Variants of a minibinder against a Xanthomonas glycosyltransferase

The target was a glycosyltransferase family 32 protein from Xanthomonas.

Target sequence: NAELMRRAFPEFAQRYEQIRFGVMKADIARCAYMHAHGGFYFDTDYKLLRPLDAQVLSQHCVLPVEEGAPGQEDFKIGNAVFGSEPGHPFWRAFIEHIFTAHAPETLQDHREIPMISGPRGLTRFYNAHGRQFAVILLPPRDAFHPDCTWYGFGHW

Starting binder sequence: GEYDVDVEAEEKGDNAKVTVKIGGQEFSLPIPIAPGKEINFPVKLDDKPSSVFVRLDEDDNVRVFLVKSDGKEEELKLKKDVKVKKR

Backbone model:
């Protein structure tokens, strides 16, 4: 969302508009939305299973563990579901990392998107820097659940 | 380290509550620790930002870590080892 980027991240807005891939723009925009407004983001295939405690949201950024477990080699954070208080510094730090470490506006190979703004990029950022922030990692089943359509396609 | 550190965990079925006392400050997790979770919270030591995070290891033992301002991790020792039971 270009207007959101212009308001919240003016230093990156022009570069954001130059990004070729809609998926990458969406990855960045959901993080900007969480920064600006907090609350929840989830893809249309996910449903909130239960309300998160207001104390958790008022102090933390909540991220889903899609594979493995924290501290393990196969650990992977997803970006299909987020929870957060408004203005949580994690979001600005991740967005700044995307633009300073990767030059997303120059990307020509869509296969690199997951490693930059998608789940793999988020996971690498968390492992390197994320523990400085008040973050809670949860399995999706504890707070969120993919709907039946996603489960059927994934055969997991 | 060089701080008085007191870490207590209390098993409660399939999860545990964790309390950390460090540098004159006391913290309890906002939610209990359980398999698949990791919980980070900021602390300030010697006027520098640091954090504590809690997770379970592969055997479901509670592990608590201090992350110093330079990014280095130091494991904090519990008074009594705690293993979360999955039932």
């Amino acid at each position: 969302n270009a207007e959101l980027m212009r308001r919240a991240f003016p230093e990156f807005a022009q570069r954001y508009e130059q990004i070729r891939f809609g998926v990458m723009k969406a990855d960045i925009a959901r993080c900007a939305y969480m920064h600006a407004h907090g609350g929840f983001y989830f893809d249309t295939d996910y449903k909130l299973l239960r309300p998160l405690d207001a104390q958790v949201l008022s102090q933390h950024c909540v991220l889903p563990v899609e594979e493995g477990a924290p501290g393990q080699e196969d650990f992977k954070i997803g970006n299909a579901v987020f929870g957060s208080e408004p203005g949580h510094p994690f979001w600005r730090a991740f967005i700044e990392h995307i633009f300073t470490a990767h030059a997303p506006e120059t990307l020509q190979d869509h296969r690199e998107i997951p490693m930059i703004s998608g789940p793999r990029g988020l996971t690498r950022f968390y492992n390197a820097h994320g523990r400085q922030f008040a973050v809670i990692l949860l399995p999706p089943r504890d707070a969120f659940h993919p709907d039946c359509t996603w489960y059927g396609f994934g055969h997991w | 380290g060089e701080y008085d550190v007191d870490v207590e965990a209390e098993e409660k079925g399939d999860n545990a509550k964790v309390t950390v006392k460090i540098g004159g400050q006391e913290f309890s997790l906002p939610i209990p620790i359980a398999p698949g979770k990791e919980i980070n919270f900021p602390v300030k030591l010697d006027d520098k930002p640091s954090s504590v995070f809690v997770r379970l290891d592969e055997d479901d033992n509670v592990r608590v870590f201090l992350v110093k301002s330079d990014g280095k991790e130091e494991e904090l020792k519990l008074k009594k080892d705690v293993k979360v039971k999955k039932r």

The structures and binding effects described here, however plausible, were computed rather than measured.

The first design carried S50F in the binder's fifth strand, and the predicted verdict was a loss of affinity against the start. Neither serine nor phenylalanine made a lasting contact with the target, and although binder P30 came to rest on target H60, the contacts did not explain the loss. The start remained the running best.

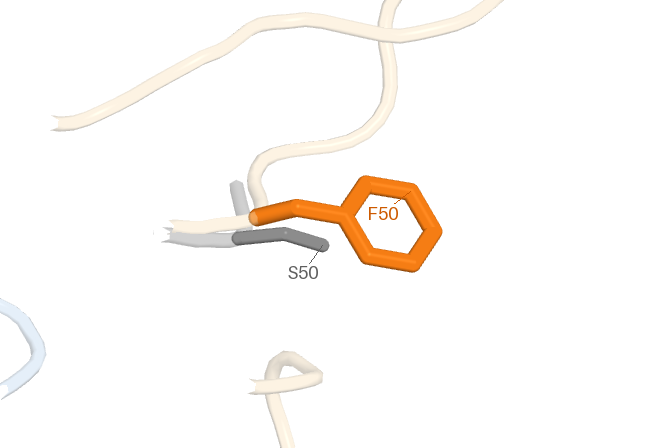
S50F, with the old side chain gray and the new one orange; target residues, blue in close-ups, are too distant to be drawn here. Each close-up shows one of several predicted models, with close polar atoms joined by dashes; the text goes by what most predictions agree on, which may be fewer bonds.

After A34Q+K37V, the predicted affinity was higher. In the binder's fourth strand, K37 had lain against target L138 and formed a salt bridge with D142; valine traded these for nonpolar contacts with target I136 and P139. In the preceding loop, Q34 also reached P139, where alanine had made no steady contact. The pose shifted, bringing binder S28 and L29 to target Q55 and binder P30 to target D53, while binder E38 let go of target Y126. A better fit to the nonpolar patch may have helped, though neither edit could be credited alone. Both were carried forward in the running best.

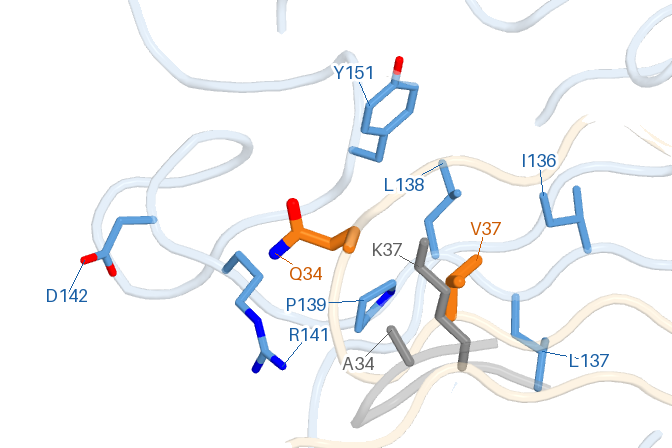
A34Q+K37V, with target I136, L138, P139 and D142.

G36Y+V37A sharply lowered the computed affinity. Binder position 36 only grazed target L137 and P139, whether as glycine or tyrosine, while alanine at 37 gave up valine's packing on target I136 and P139. The new contacts with target Q55 from S28 and L29 went too. Lost nonpolar surface was a plausible cause, but so was replacing a flexible glycine.

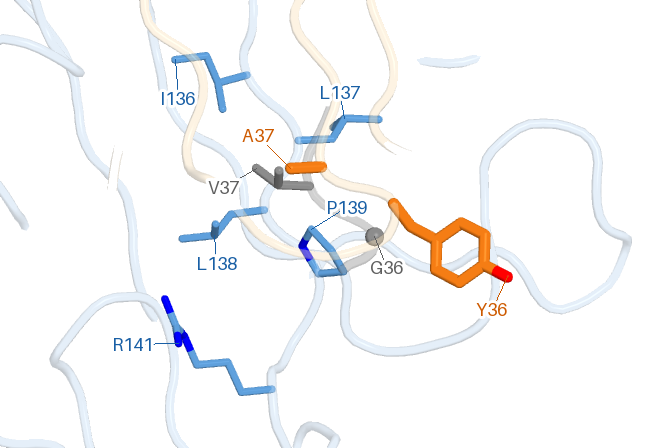
G36Y+V37A, with target I136, L137, L138 and P139.

The variant N40Q+F53A was predicted to be affinity-lowering. N40, in the binder's fourth strand, had hydrogen-bonded through its side chain to target Y126, R131 and the F133 backbone, and through its main chain to H60 and V135. Glutamine, one methylene longer, kept the V135 pairing and lay against R131, but exchanged the other bonds for one to the target's G130 backbone. In the binder's fifth strand, alanine removed the ring that had rested on R131. Either edit could have been costly.

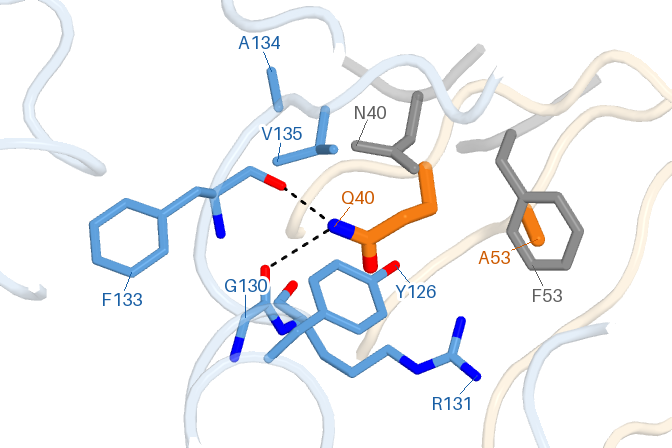
N40Q+F53A, with target Y126, G130, R131, F133 and V135.

The model suggested that N40E+F53A left affinity far below that of the running best. The binder could not be placed reliably, so there were no new contacts to read. Since this design differed from the previous one only at position 40, glutamate appeared worse there than glutamine, perhaps because a carboxylate cannot donate a hydrogen bond to a backbone carbonyl.

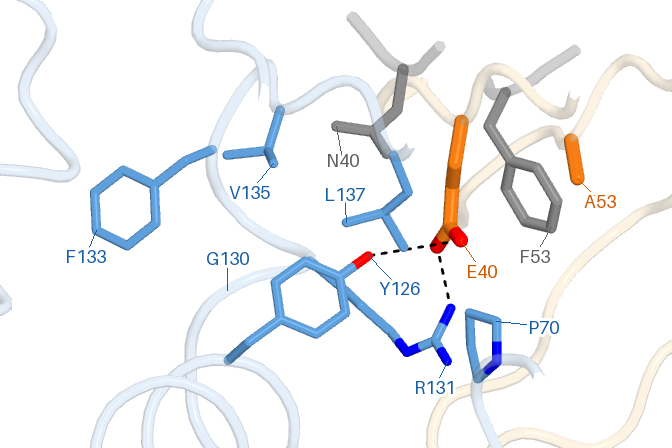
N40E+F53A, with target Y126, R131, F133 and V135.

Introduced into the running best, D14Y+S51D produced a large loss in predicted binding, again without a trustworthy pose. Binder D14, in a loop, had only brushed target R50 and Y151, while S51 in the fifth strand had hydrogen-bonded to the backbone of target R131. Aspartate may have been a poor substitute for that hydroxyl, but its effect could not be separated from the tyrosine's.

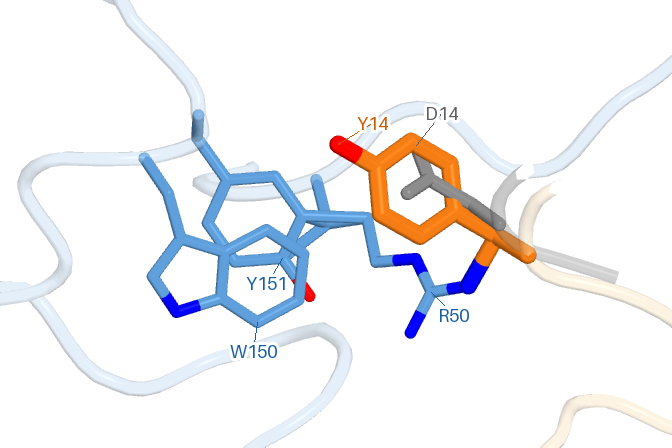
D14Y, with target R50, W150 and Y151.

For N40I alone, the computed verdict was a large loss. No dependable binding mode emerged. Isoleucine is close to asparagine in size but branched and nonpolar, which suggested that the amide's hydrogen bonds around target Y126 mattered more than simply filling the space.

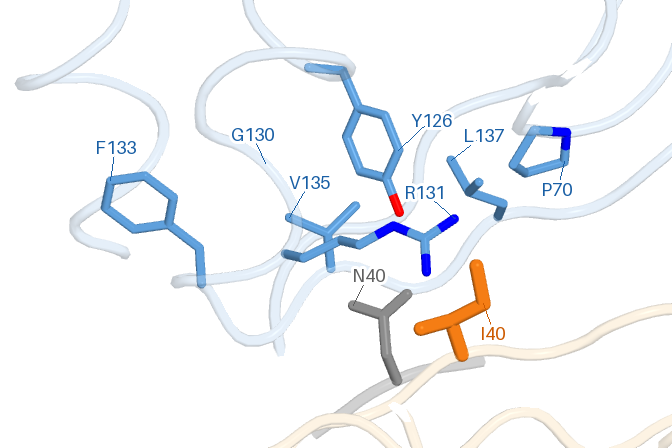
N40I, with target Y126, R131, F133 and V135.

After P30T+P35D, the expected affinity was lower. P30, in the binder's third strand, had sat against target D53, Q55 and V56; threonine added a hydrogen bond to D53 but left the other two. Binder loop position 35 stayed at the fringe of target P139. Gains elsewhere, including a restored bond from binder E38 to target Y126, did not compensate, possibly because removing both prolines loosened the backbone.

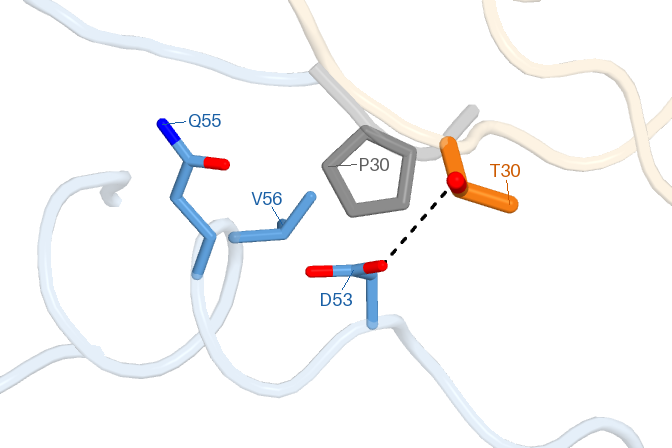
P30T, with target D53, Q55 and V56.

What F53H did to this binder was lower its predicted affinity. Phenylalanine had leaned on target R131, whereas histidine hardly reached it, and binder contacts with target Q55 and I136 were also lost. The more polar ring seemed to keep much of the bulk without the useful packing.

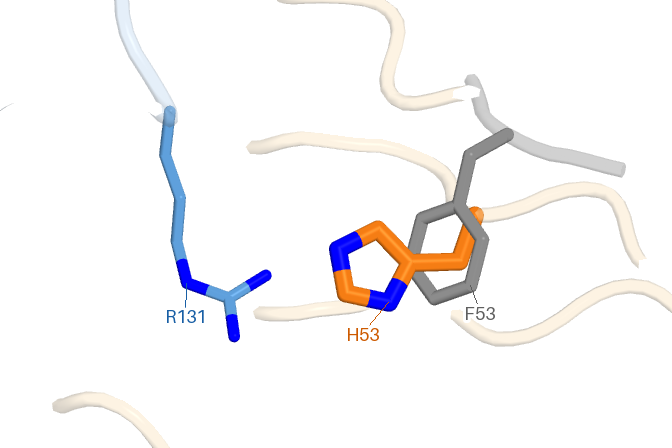
F53H, with target R131.

The G36K variant came out as affinity-lowering in the prediction. Like glycine, lysine at this fourth-strand position only skimmed target L137 and P139, and its neighbour V37 came away from target I136. A long side chain apparently offered little here and may have disturbed the strand, a reading that also fitted the earlier tyrosine.

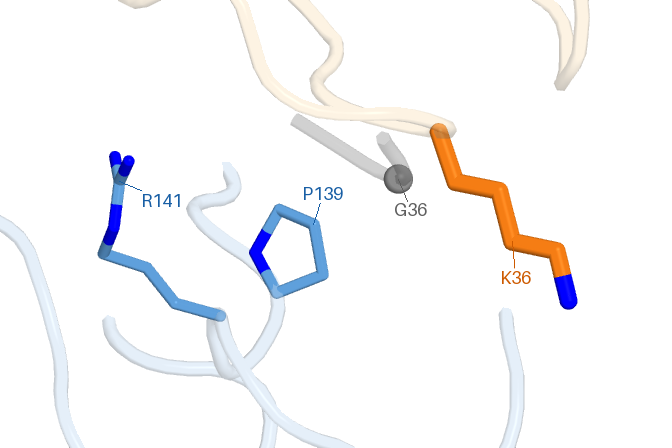
G36K, with target P139 and R141.

According to the model, N40H+F53V left affinity much lower than before. Histidine preserved the hydrogen bond to target Y126 and the pairing with V135, and touched L137, but lost asparagine's links to H60, R131 and F133. Valine at binder position 53 no longer reached the target. The result fitted a strict preference at 40, although the paired edit prevented assigning the loss.

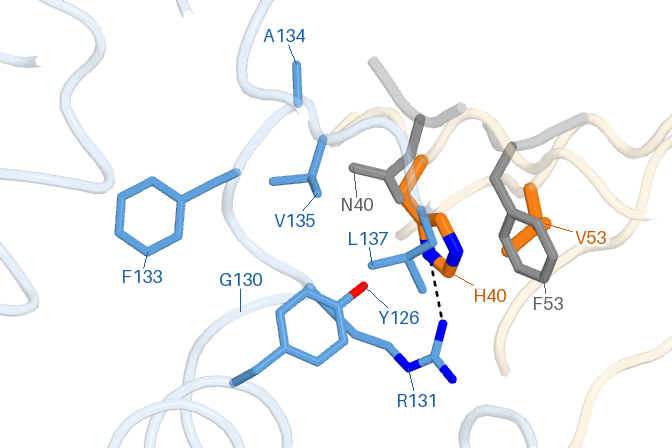
N40H+F53V, with target Y126, R131, V135 and L137.

Placed in the running best, F53S produced a large gain in predicted binding. Serine scarcely touched target R131, where phenylalanine had packed, but binder E38 now lay against both R131 and target Y126 and regained its hydrogen bond to the tyrosine. Removing the ring probably gave these side chains room to settle together, as histidine had not. Alanine and valine had been tried at 53 only alongside N40 edits, which may have masked a similar benefit. F53S joined A34Q+K37V in the running best.

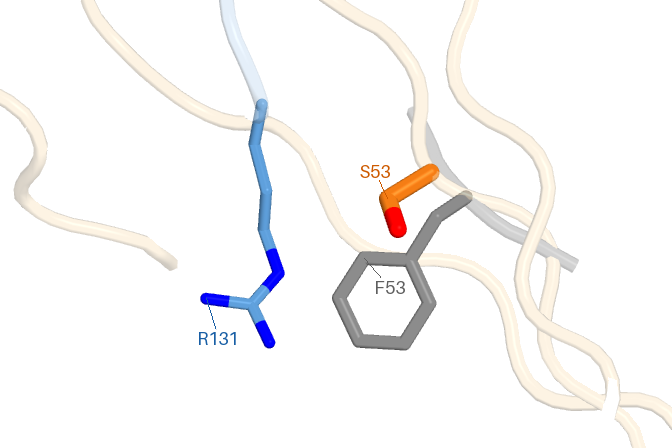
F53S, with target R131.

With S51Y+S69Y, the modelled verdict was a large loss. Binder Y51 spread across target R131, Q132 and F133, bonding to the backbone of Q132 where serine had bonded to that of R131. Binder loop position 69 kept its main-chain bond to Q132. Meanwhile binder P42 left target F133 and binder P32 left target I136, so the added bulk may have displaced more useful contacts.

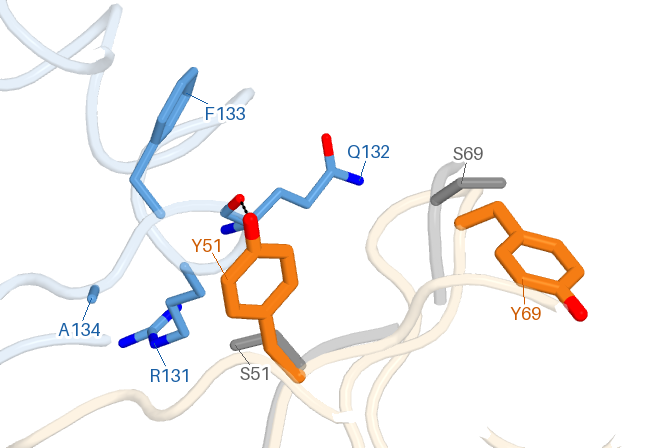
S51Y+S69Y, with target R131, Q132, F133 and A134.

After N40W, the predicted affinity was far lower, and the binder found no convincing position on the target. Asparagine had been tucked against target R131 while bonding to Y126, H60 and V135. An indole was presumably too large for that site and unable to reproduce the amide's geometry.

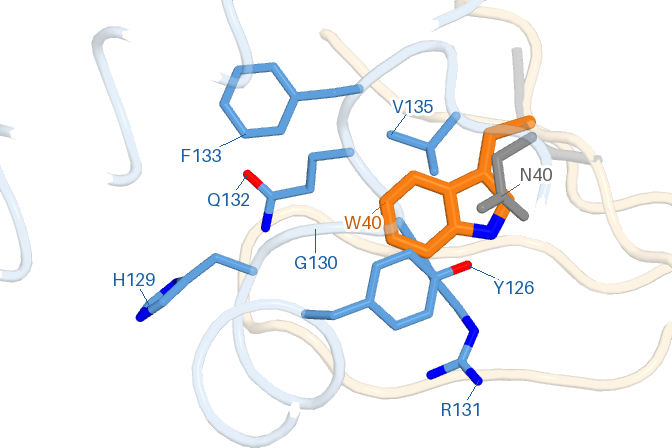
N40W laid onto the earlier design's pose, with target Y126, R131, F133 and V135.

The effect of Q34W was to lower the computed affinity. In this binder loop, glutamine had rested on target P139, and tryptophan moved to target Y151 instead. Binder S51 and V67 picked up contacts with target Q132, yet the exchange was unfavorable, suggesting that P139 was the more useful partner.

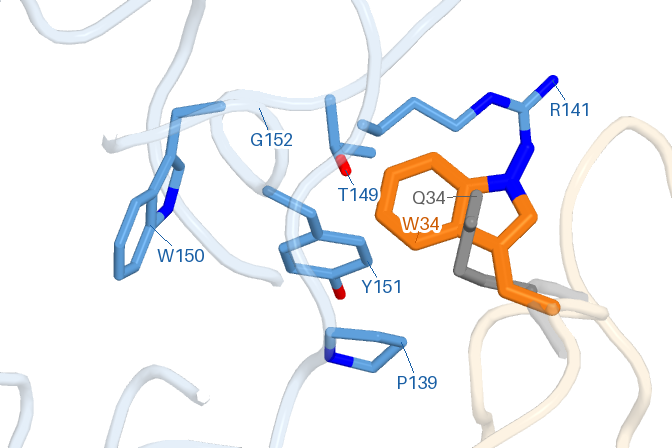
Q34W, with target P139, W150 and Y151.

The variant I39L+E73D was predicted to be strongly affinity-lowering. I39, in the binder's fourth strand, had fitted among target V56, H60 and I136, and leucine retained only I136. In the binder's seventh strand, aspartate kept glutamate's salt bridge to target R131, though a separate bridge from binder D14 to target R50 disappeared. The contacts pointed toward the altered branching at 39, but the design did not isolate it.

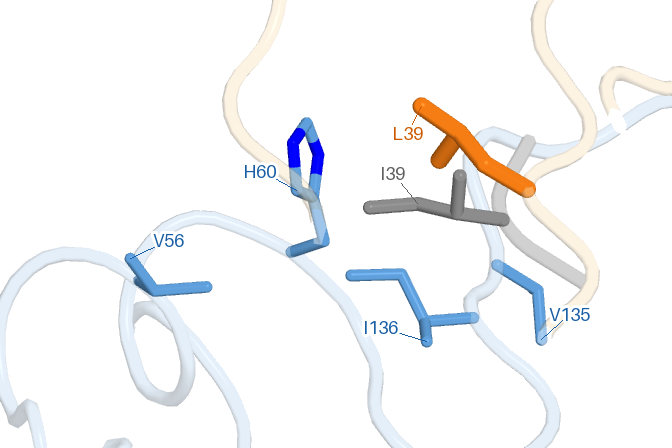
I39L, with target V56, H60, V135 and I136.

The model indicated that I39R left affinity far lower as well. Arginine stayed against target H60 and I136 and even hydrogen-bonded to H60, but it lost V56, and binder S28 and L29 withdrew from target Q55. Both replacements at 39 had missed V56, so isoleucine's shape probably mattered, and partly burying a charge may have added to the cost.

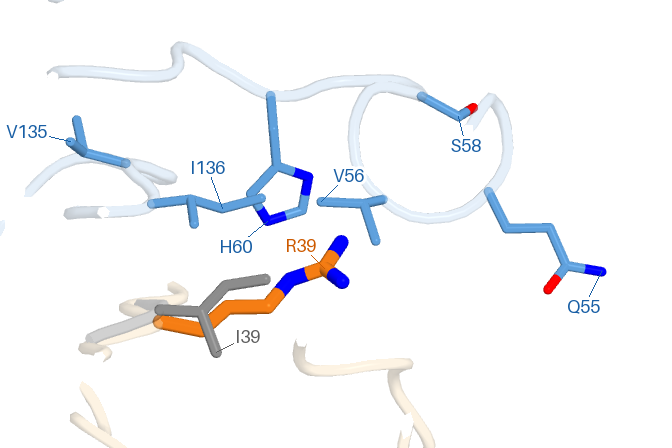
I39R, with target Q55, V56, H60 and I136.

The best design overall was A34Q+K37V+F53S, which had a confidently modelled interface and was predicted to bind far better than the start.

Final binder sequence: GEYDVDVEAEEKGDNAKVTVKIGGQEFSLPIPIQPGVEINFPVKLDDKPSSVSVRLDEDDNVRVFLVKSDGKEEELKLKKDVKVKKR

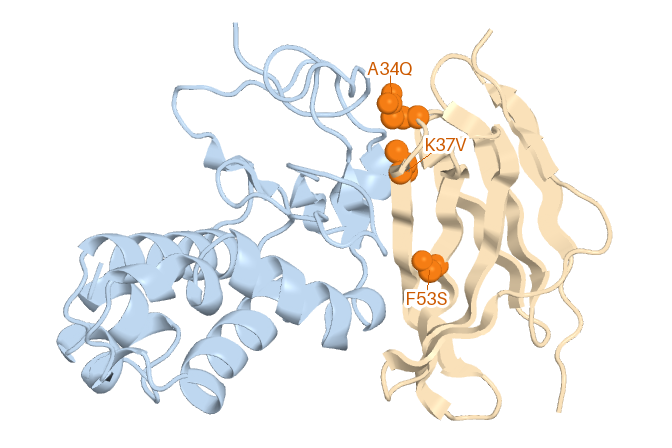
The whole final complex, with the target pale blue, the binder pale orange and the side chains of A34Q+K37V+F53S as orange spheres.

Taken together, the predictions favored a binder whose fourth strand paired with the target's strand, through backbone bonds from E38 to target L137 and from N40 to target V135. Along that binder strand they preferred glycine at 36, a compact nonpolar valine at 37, isoleucine at 39 to fit among target V56, H60 and I136, and asparagine at 40 to bond with target Y126. Every design that replaced I39 or N40 fared worse. Binder E38, never itself edited, and E73 supplied negative charges for target R131.

Around that core, the favored binder had a small serine at 53, serine at 51 against the target backbone, glutamine at 34 on target P139, and S28 through P30 beside target D53 and Q55, although the evidence for positions 30, 37 and 51 came only from paired edits. The predictions argued against a ring at 53, a charge at 39 or 40, and large aromatic side chains at the rim, even when those made new contacts.